Scientist: The target is the phage tail assembly chaperone protein (E, or 41 or 14) from Tepidimonas: MDQQPATMAPQTVRVQLSSPIEINGAKVGYITMREPVWDDIIAARRNRTADEAERDVLLFASLTETPPEVIRRLPLRDVKRLQKAFDELSGEDFLP

The starting nanobody, numbered sequentially, is: QVQLVESGGGLVQAGGSLRLSCAVSGRTFSLYAVGWFRQAPGKEREFVAGIRWSTGKSYVADSAKGRFTISRDNAKNSVYLQMDSLKPEDTALYYCAAIISYADFSGRVESNYSYWGQGTQVTVSS

This is the structural model for those sequences.
């Protein structure tokens, strides 16, 4: 009898990139986003002078373990894919 | 900069309906959520309903659940609040507001909304 665990909520989302990027000398075609926790939100907001776009860069960099400068250079179509992954990982309901 | 303009408020009899609109313009690339808030005379502003822009995930506060519906039209950059079965206690100034950073994650926390409309008055009479 083979039964899977009753609950297998995704804790990561693989984000396929529209074209490969280079991280530390290696080409990658995707980056993986982990489930956000409160510390991620707190860290991204710590610099109160950063504008909304820079806070999002820092958030996505942390969640994907990718250098912020790499996130800044992503095509906007791939930033949209990161936004979608964040939405998928943050749950079904409009969060409190 | 993001700008929000509400419309659709007015005077309506109890049991009636209104549809509020919120047109969002400006730098909307990172538009995360749009929320409706209301403030009745002598009361604090309270969350009414909100919607995630890219997914359409939404929430309606308990006081309005079953009577109000929030929806979006991404082509028009607009959000709508359909208010049915209106009660005198729904009388308030209704604001739409926007979150444009994913780091401002919690859509029911008023302080996470950085951009606000001027408000549209809804008055419900007996």
């Amino acid at each position: 009898m083979d039964q899977q665990p009753a609950t297998m909520a995704p804790q990561t989302v693989r984000v396929q990139l529209s074209s490969p990027i280079e991280i530390n000398g290696a080409k990658v075609g995707y980056i993986t986003m982990r489930e956000p926790v409160w510390d991620d939100i707190i860290a991204a907001r710590r610099n109160r002078t950063a504008d909304e776009a820079e806070r999002d860069v820092l958030l996505f960099a942390s969640l994907t373990e990718t250098p912020p400068e790499v996130i800044r250079r992503l095509p906007l179509r791939d930033v949209k894919r990161l936004q979608k992954a964040f939405d998928e990982l943050s749950g079904e309901d409009f969060l409190p | 900069q993001v700008q929000l303009v509400e419309s659709g408020g007015g005077l309506v009899q109890a049991g009636g309906s209104l549809r509020l609109s919120c047109a969002v313009s400006g730098r909307t690339f990172s538009l995360y959520a749009v929320g409706w808030f209301r403030q009745a005379p002598g009361k604090e502003r309270e969350f009414v309903a909100g919607i995630r822009w890219s997914t359409g995930k939404s929430y309606v506060a308990d006081s309005a659940k079953g009577r109000f519906t929030i929806s979006r039209d991404n082509a028009k950059n607009s959000v709508y609040l359909q208010m049915d079965s209106l009660k005198p206690e729904d009388t308030a100034l209704y604001y739409c507001a926007a979150i444009i950073s994913y780091a401002d994650f919690s859509g029911r926390v008023e302080s996470n909304y950085s951009y606000w409309g001027q408000g549209t008055q809804v008055t419900v009479s007996s």

Colleague: All structures and binding effects here are computed predictions, not laboratory measurements.

Scientist: With the binder substitutions Phe29→Leu/Tyr102→Asn, is binding tightened or loosened?

Colleague: Greatly loosened, the predictions suggest. In CDR1, Phe29 originally rests on the target's Leu76, Val79 and Lys80, while Tyr102 in CDR3 covers its Asp56, Phe60, Gln83 and Phe86. The variant has no reliable pose, perhaps because small, polar asparagine cannot cover that aromatic patch.

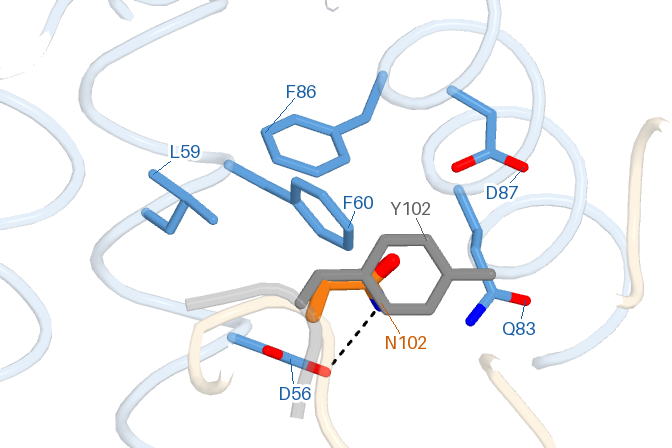
Tyr102→Asn near target Asp56, Phe60 and Phe86, with the old side chain gray, the new one orange and target residues blue. The close-ups each come from a single predicted structure, whose polar contacts are dashed; the text follows the consensus of the predictions, so the two can differ.

Scientist: Does Thr55→Ile/Ser106→Leu leave binding intact?

Colleague: Yes, predicted binding is essentially untouched. Position 55 in CDR2 still meets target Asp87. Leu106 in CDR3 trades a hydrogen bond to the target's Pro96 backbone for nonpolar contact with Trp38 and Leu95, and other backbone bonds disappear. Gains and losses may cancel, and the starting design remains our template.

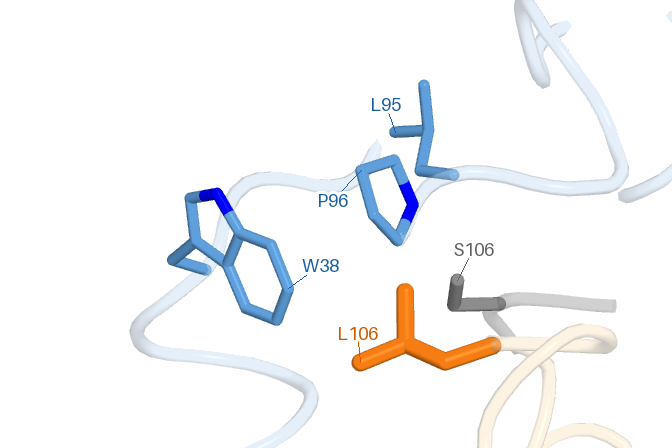
Ser106→Leu beside target Trp38, Leu95 and Pro96.

Scientist: Can you tell me whether Ser30→Gly/Phe105→Ile damages the interface?

Colleague: No, it likely benefits binding, and this becomes the template. Position 30 in CDR1 only grazes the target either way. Ile105 in CDR3 meets the same hydrophobic target residues as phenylalanine: Trp38, Ile41, Phe86 and Leu95. An aromatic ring seems unnecessary there, but the contacts don't explain the gain.

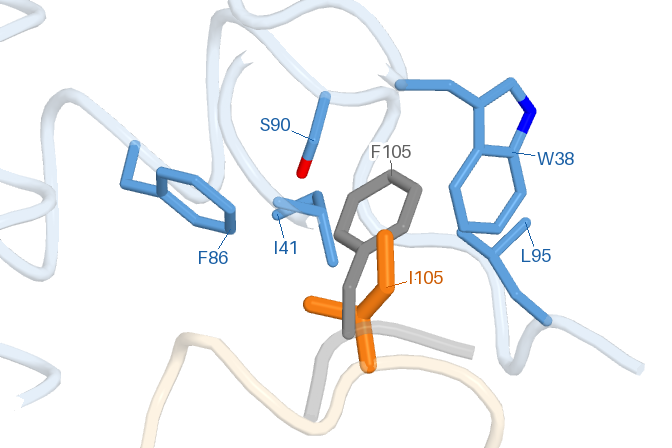
Phe105→Ile among target Trp38, Ile41, Phe86 and Leu95.

Scientist: Does Ser58→Thr/Val109→Ser tighten or loosen things?

Colleague: It loosens them sharply in the model. That is hard to explain directly, since position 58 only brushes target Phe94, and Val109 gives up just a faint touch on Pro96. However, binder residues 106 to 108 lose contacts with the target's Leu95 and Pro96, so CDR3 may have shifted.

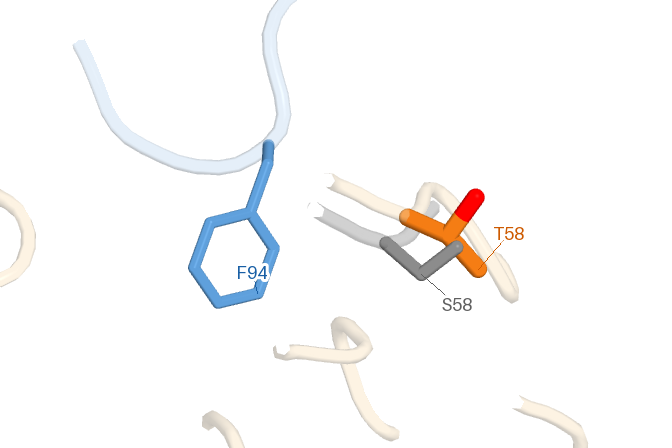
Ser58→Thr near target Phe94.

Scientist: Does binding survive Phe29→Asp/Asp104→Gly?

Colleague: No, it is predicted to be badly impaired, with no dependable pose. Asp29 brings a charge to the site of a largely nonpolar contact, and Gly104 removes CDR3's salt bridges to target Arg45 and Arg55. Either could be responsible.

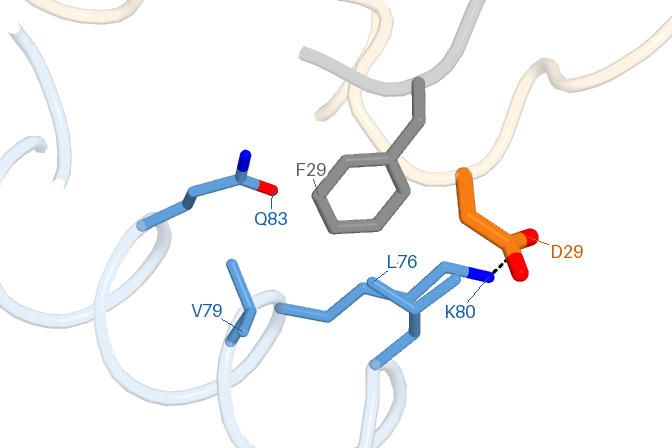
Phe29→Asp near target Leu76, Val79 and Lys80.

Scientist: Would Phe29→Tyr/Gly107→Val damage the interface?

Colleague: Yes, binding likely suffers heavily. Tyr29 keeps only target Leu76, and Val107 loses glycine's backbone hydrogen bond to target Leu95. The binder's Phe47, Arg52 and Tyr59 also release Phe94, so a branched residue at 107 may disturb how the target's tail lies.

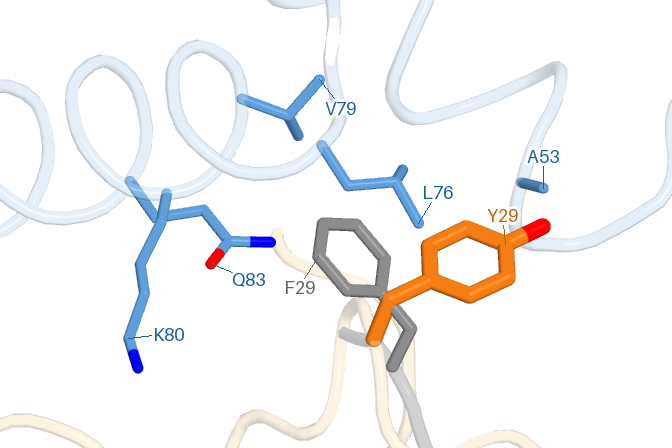
Phe29→Tyr near target Leu76, Val79 and Lys80.

Scientist: With Tyr102→Trp/Arg108→Gln, is binding tighter or looser?

Colleague: Tighter, by the look of the prediction, so both enter the template. Trp102 keeps the backbone bond to target Asp56 and the packing on Phe60, Gln83 and Phe86, and adds a hydrogen bond to Asp87. Gln108 retains target Pro96 but not Phe94. An indole, offering both a broad face and a donor, plausibly suits this patch, though the credit can't be divided.

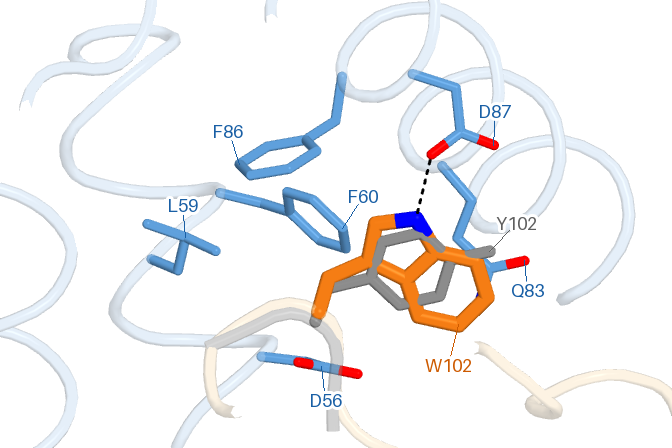
Tyr102→Trp beside target Phe60, Gln83, Phe86 and Asp87.

Scientist: Does Phe29→Ile/Gly107→Ala leave binding intact?

Colleague: No, it impairs modelled binding. Ile29 holds target Leu76 and Lys80 and bonds to Gln83, but loses Val79. Ala107 keeps the bond to target Leu95 and adds contact with Phe94. The cost may lie elsewhere, as the binder's Trp102 loses its bond to Asp87.

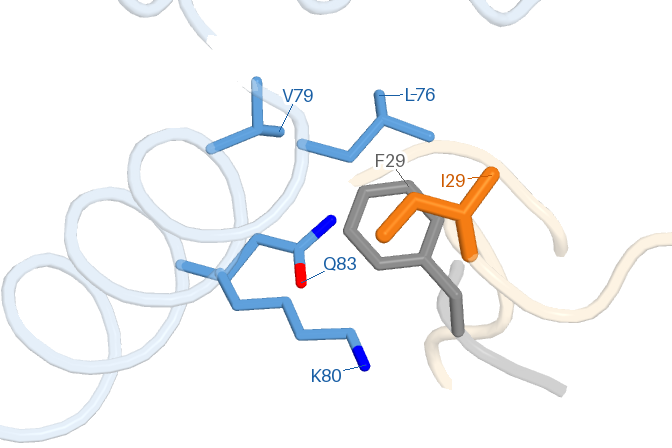
Phe29→Ile near target Leu76, Lys80 and Gln83.

Scientist: Is Trp102→Phe/Asp104→Gly harmful to the interface?

Colleague: Yes, binding likely suffers severely, and no trustworthy pose emerges. Phenylalanine has no side-chain donor for target Asp87, and glycine cannot pair with Arg45 and Arg55. Both variants with Gly104 behave this way, which casts suspicion on the missing charge.

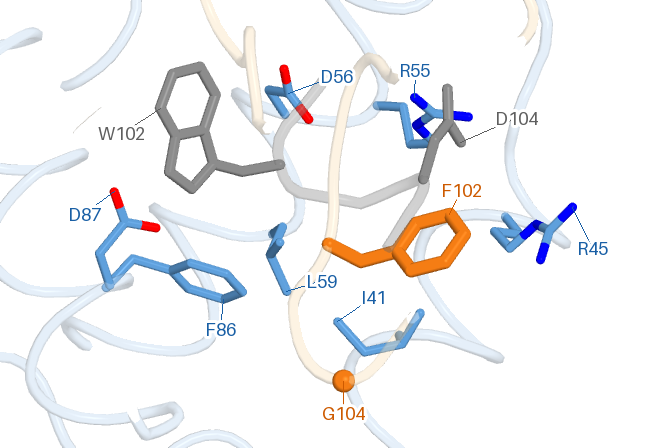
Trp102→Phe/Asp104→Gly near target Arg45, Arg55, Phe86 and Asp87.

Scientist: Which way does Ser106→Trp/Gly107→Phe move binding?

Colleague: Toward much looser, as computed. Trp106 spreads over target Trp38 and residues 94 to 96, where serine made little contact. But Phe107 loses the bond to Leu95, and the binder's Phe47 and Arg52 let go of Phe94. Added bulk apparently can't replace the original fit.

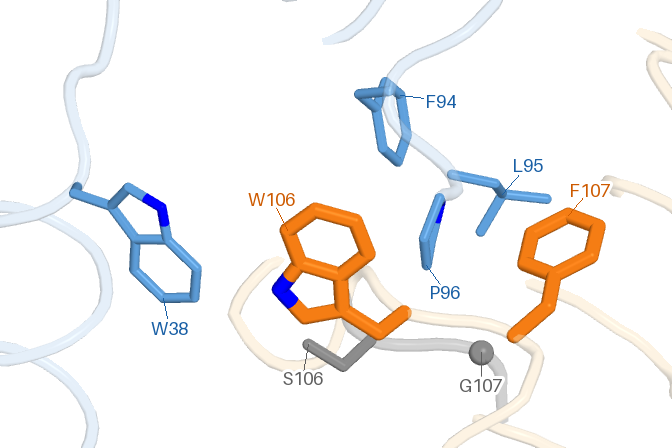
Ser106→Trp/Gly107→Phe beside target Trp38, Phe94, Leu95 and Pro96.

Scientist: Is binding preserved with Ala103→Tyr/Gly107→Ala?

Colleague: No, it is expected to weaken drastically, and the pose is uncertain. Ala103 lies close against the target, its backbone bonded to Asp56, so a tyrosine may not fit. Ala107 allowed a pose earlier, which points toward position 103 without proving it.

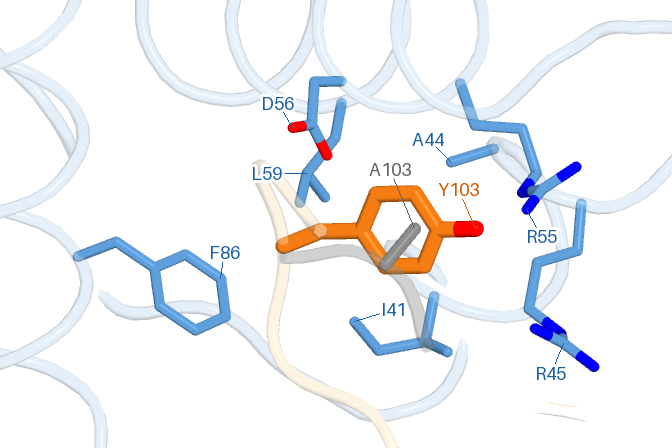
Ala103→Tyr, laid onto the earlier design's pose, near target Arg45, Arg55, Asp56 and Leu59.

Scientist: Can you tell me whether Ser54→Asn/Ser106→Arg hurts the interface?

Colleague: No, it likely helps binding, and the template takes both. Asn54 in CDR2 gives up serine's hydrogen bond to target Asp87. Arg106 lies against Trp38 and Pro96 and bonds to the Pro96 backbone, while the binder's Gln108 gains backbone bonds to Phe94 and Leu95. Arginine's long chain and polar tip may help secure the tail.

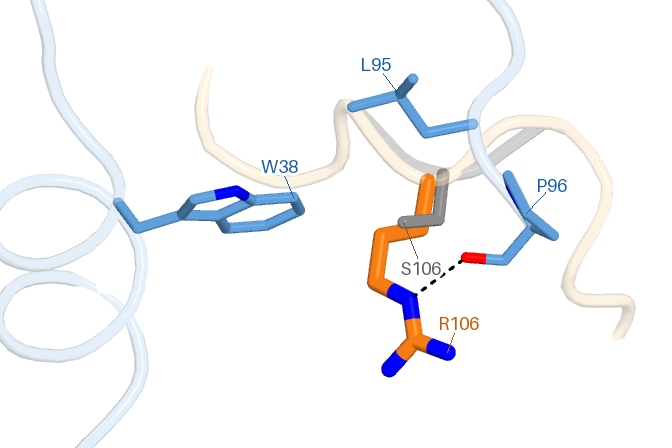
Ser106→Arg beside target Trp38, Leu95 and Pro96.

Scientist: With Arg52→Pro/Ser101→Tyr, is binding tightened or loosened?

Colleague: Loosened a great deal, going by the model. Pro52 touches target Asp93 and Phe94 but forfeits arginine's salt bridge to Asp87. Tyr101 lies along target Glu52, Ala53 and Asp56, without serine's hydrogen bond to Asp56. Packing seems a poor substitute for polar partners at these acids.

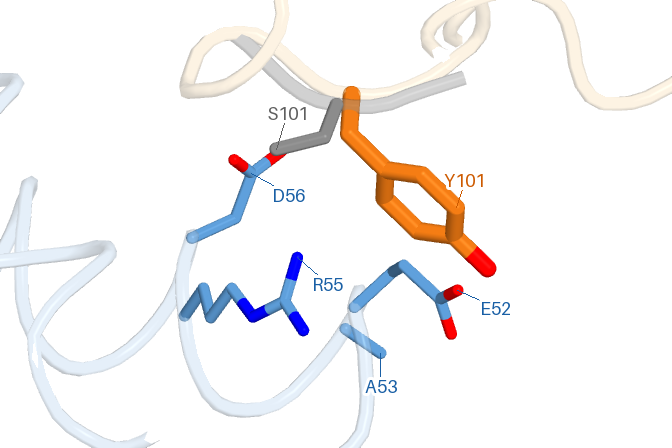
Ser101→Tyr near target Glu52, Ala53 and Asp56.

Scientist: Does Gly50→Leu/Asp104→Tyr leave binding intact?

Colleague: No, predicted binding falls steeply, with no settled pose. Gly50 in CDR2 just skirts target Phe94, which leucine might crowd. Tyr104 removes the charge facing target Arg45 and Arg55, as glycine did.

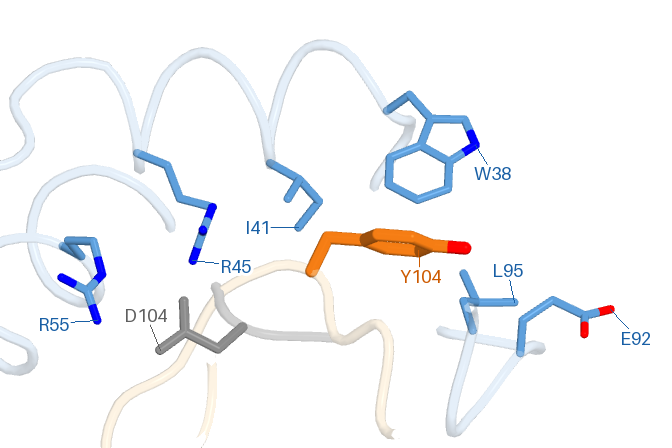
Asp104→Tyr, laid onto the earlier design's pose, near target Arg45 and Arg55.

Scientist: Would Gly107→Tyr/Gln108→Phe damage the interface?

Colleague: Yes, binding likely suffers. The rings meet target Phe94 and Pro96 respectively, but both positions lose their hydrogen bonds to the tail's backbone. The binder's Phe47 and Tyr59 lose Phe94 too, suggesting that the tail needs more than a hydrophobic surface.

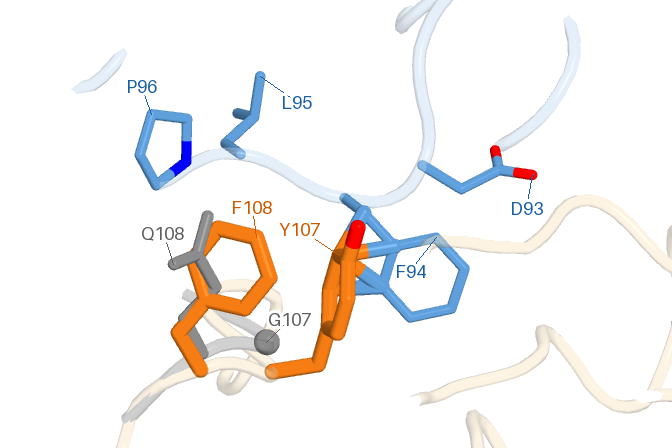
Gly107→Tyr/Gln108→Phe beside target Phe94, Leu95 and Pro96.

Scientist: Is binding tighter or looser with Arg52→His/Gly107→Phe?

Colleague: Far looser, it is predicted. His52 replaces the salt bridge to target Asp87 with a hydrogen bond. Phe107 packs along the tail and this time keeps the Leu95 bond, so losing that bond can't be the whole story at 107. Framework Phe47 again parts from target Phe94.

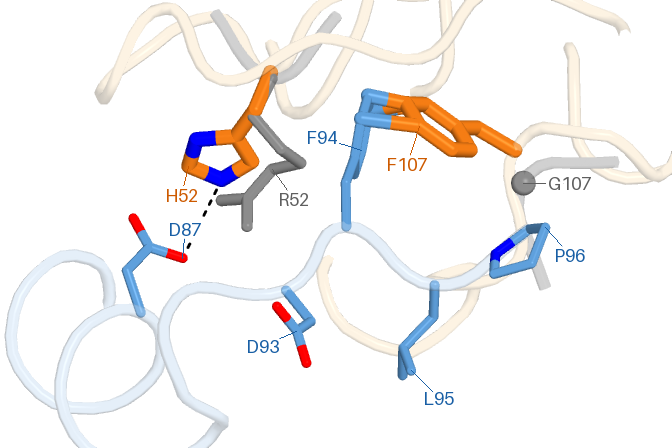
Arg52→His/Gly107→Phe near target Asp87, Phe94 and Leu95.

Scientist: Does binding withstand Trp102→Tyr/Ala103→Val?

Colleague: No, it is heavily impaired in the prediction. Tyr102 lacks tryptophan's hydrogen bonds to target Gln83 and Asp87. Val103 presses on target Ala44, Arg45, Arg55 and Leu59, which alanine only skims. Earlier templates accommodated Tyr102, so crowding at 103 may add to the loss.

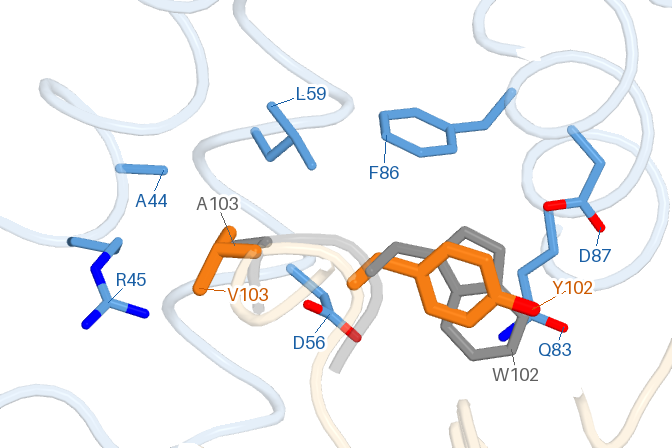
Trp102→Tyr/Ala103→Val near target Ala44, Arg45, Leu59 and Asp87.

Scientist: Does Ile105→Met/Arg106→Ser harm the interface?

Colleague: Yes, binding is likely weaker. Met105 keeps target Ile41 and Phe86 but loses Trp38. Ser106 hardly reaches Trp38 either, and drops the bond to Pro96. Leaving that target tryptophan uncovered is a plausible cost.

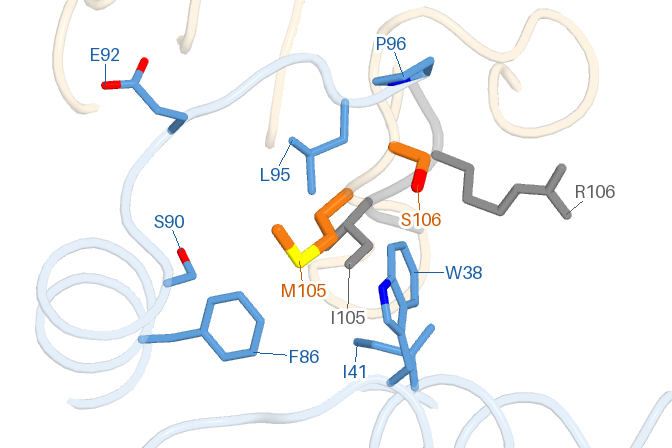
Ile105→Met/Arg106→Ser near target Trp38, Ile41, Phe86 and Pro96.

Scientist: With Phe29→Pro/Arg106→Lys, is binding tightened or loosened?

Colleague: Seemingly neither, in the model, and the template stays. Pro29 touches target Leu76, by now phenylalanine's only steady partner. Lys106 keeps target Trp38 but loses Pro96, which the binder's Tyr59 picks up. Position 29 apparently needn't be aromatic here.

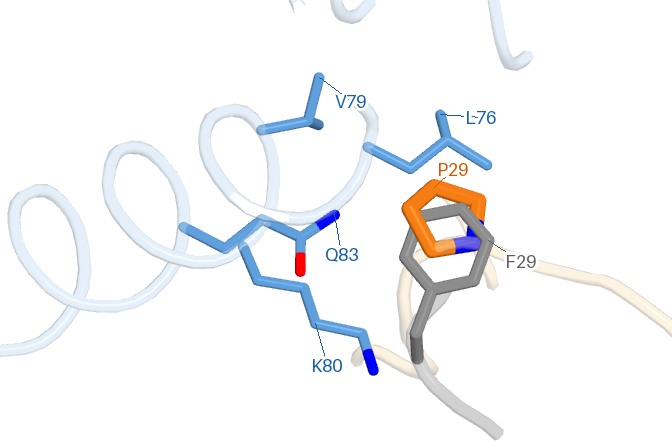
Phe29→Pro near target Leu76 and Lys80.

Scientist: Which design comes out best overall?

Colleague: The template carrying Ser30→Gly/Ser54→Asn/Tyr102→Trp/Phe105→Ile/Ser106→Arg/Arg108→Gln. It is predicted to bind far better than the start, with a confidently modelled interface: QVQLVESGGGLVQAGGSLRLSCAVSGRTFGLYAVGWFRQAPGKEREFVAGIRWNTGKSYVADSAKGRFTISRDNAKNSVYLQMDSLKPEDTALYYCAAIISWADIRGQVESNYSYWGQGTQVTVSS

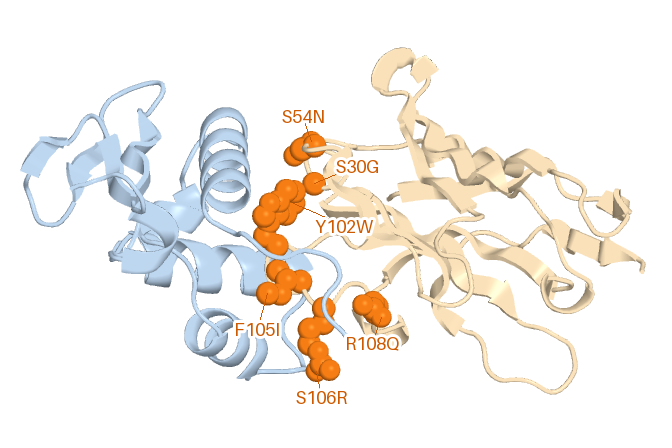
The whole final complex, target pale blue and binder pale orange, with side chains that differ from the start as orange spheres.

Scientist: So what does this target want from a binder?

Colleague: The predictions favor a CDR3 that combines hydrophobic packing with well-placed polar groups. That means tryptophan at 102 against target Phe60 and Phe86, bonding to Asp87, and isoleucine at 105 against Trp38, Ile41 and Phe86. A long side chain at 106, such as arginine, covers Trp38. The binder's Asp104 pairs with target Arg45 and Arg55, its Arg52 with Asp87, and its Ser101 with Asp56.

For the target's tail, they favor Gly107 and Gln108 bonding to the backbone, with the binder's Phe47 and Tyr59 cradling Phe94. They disfavor enlarging Ala103 or Gly107, removing the charges at 52 and 104, and trading hydrogen bonds for bulky rings. Since substitutions always come in pairs, each single-position preference remains an inference.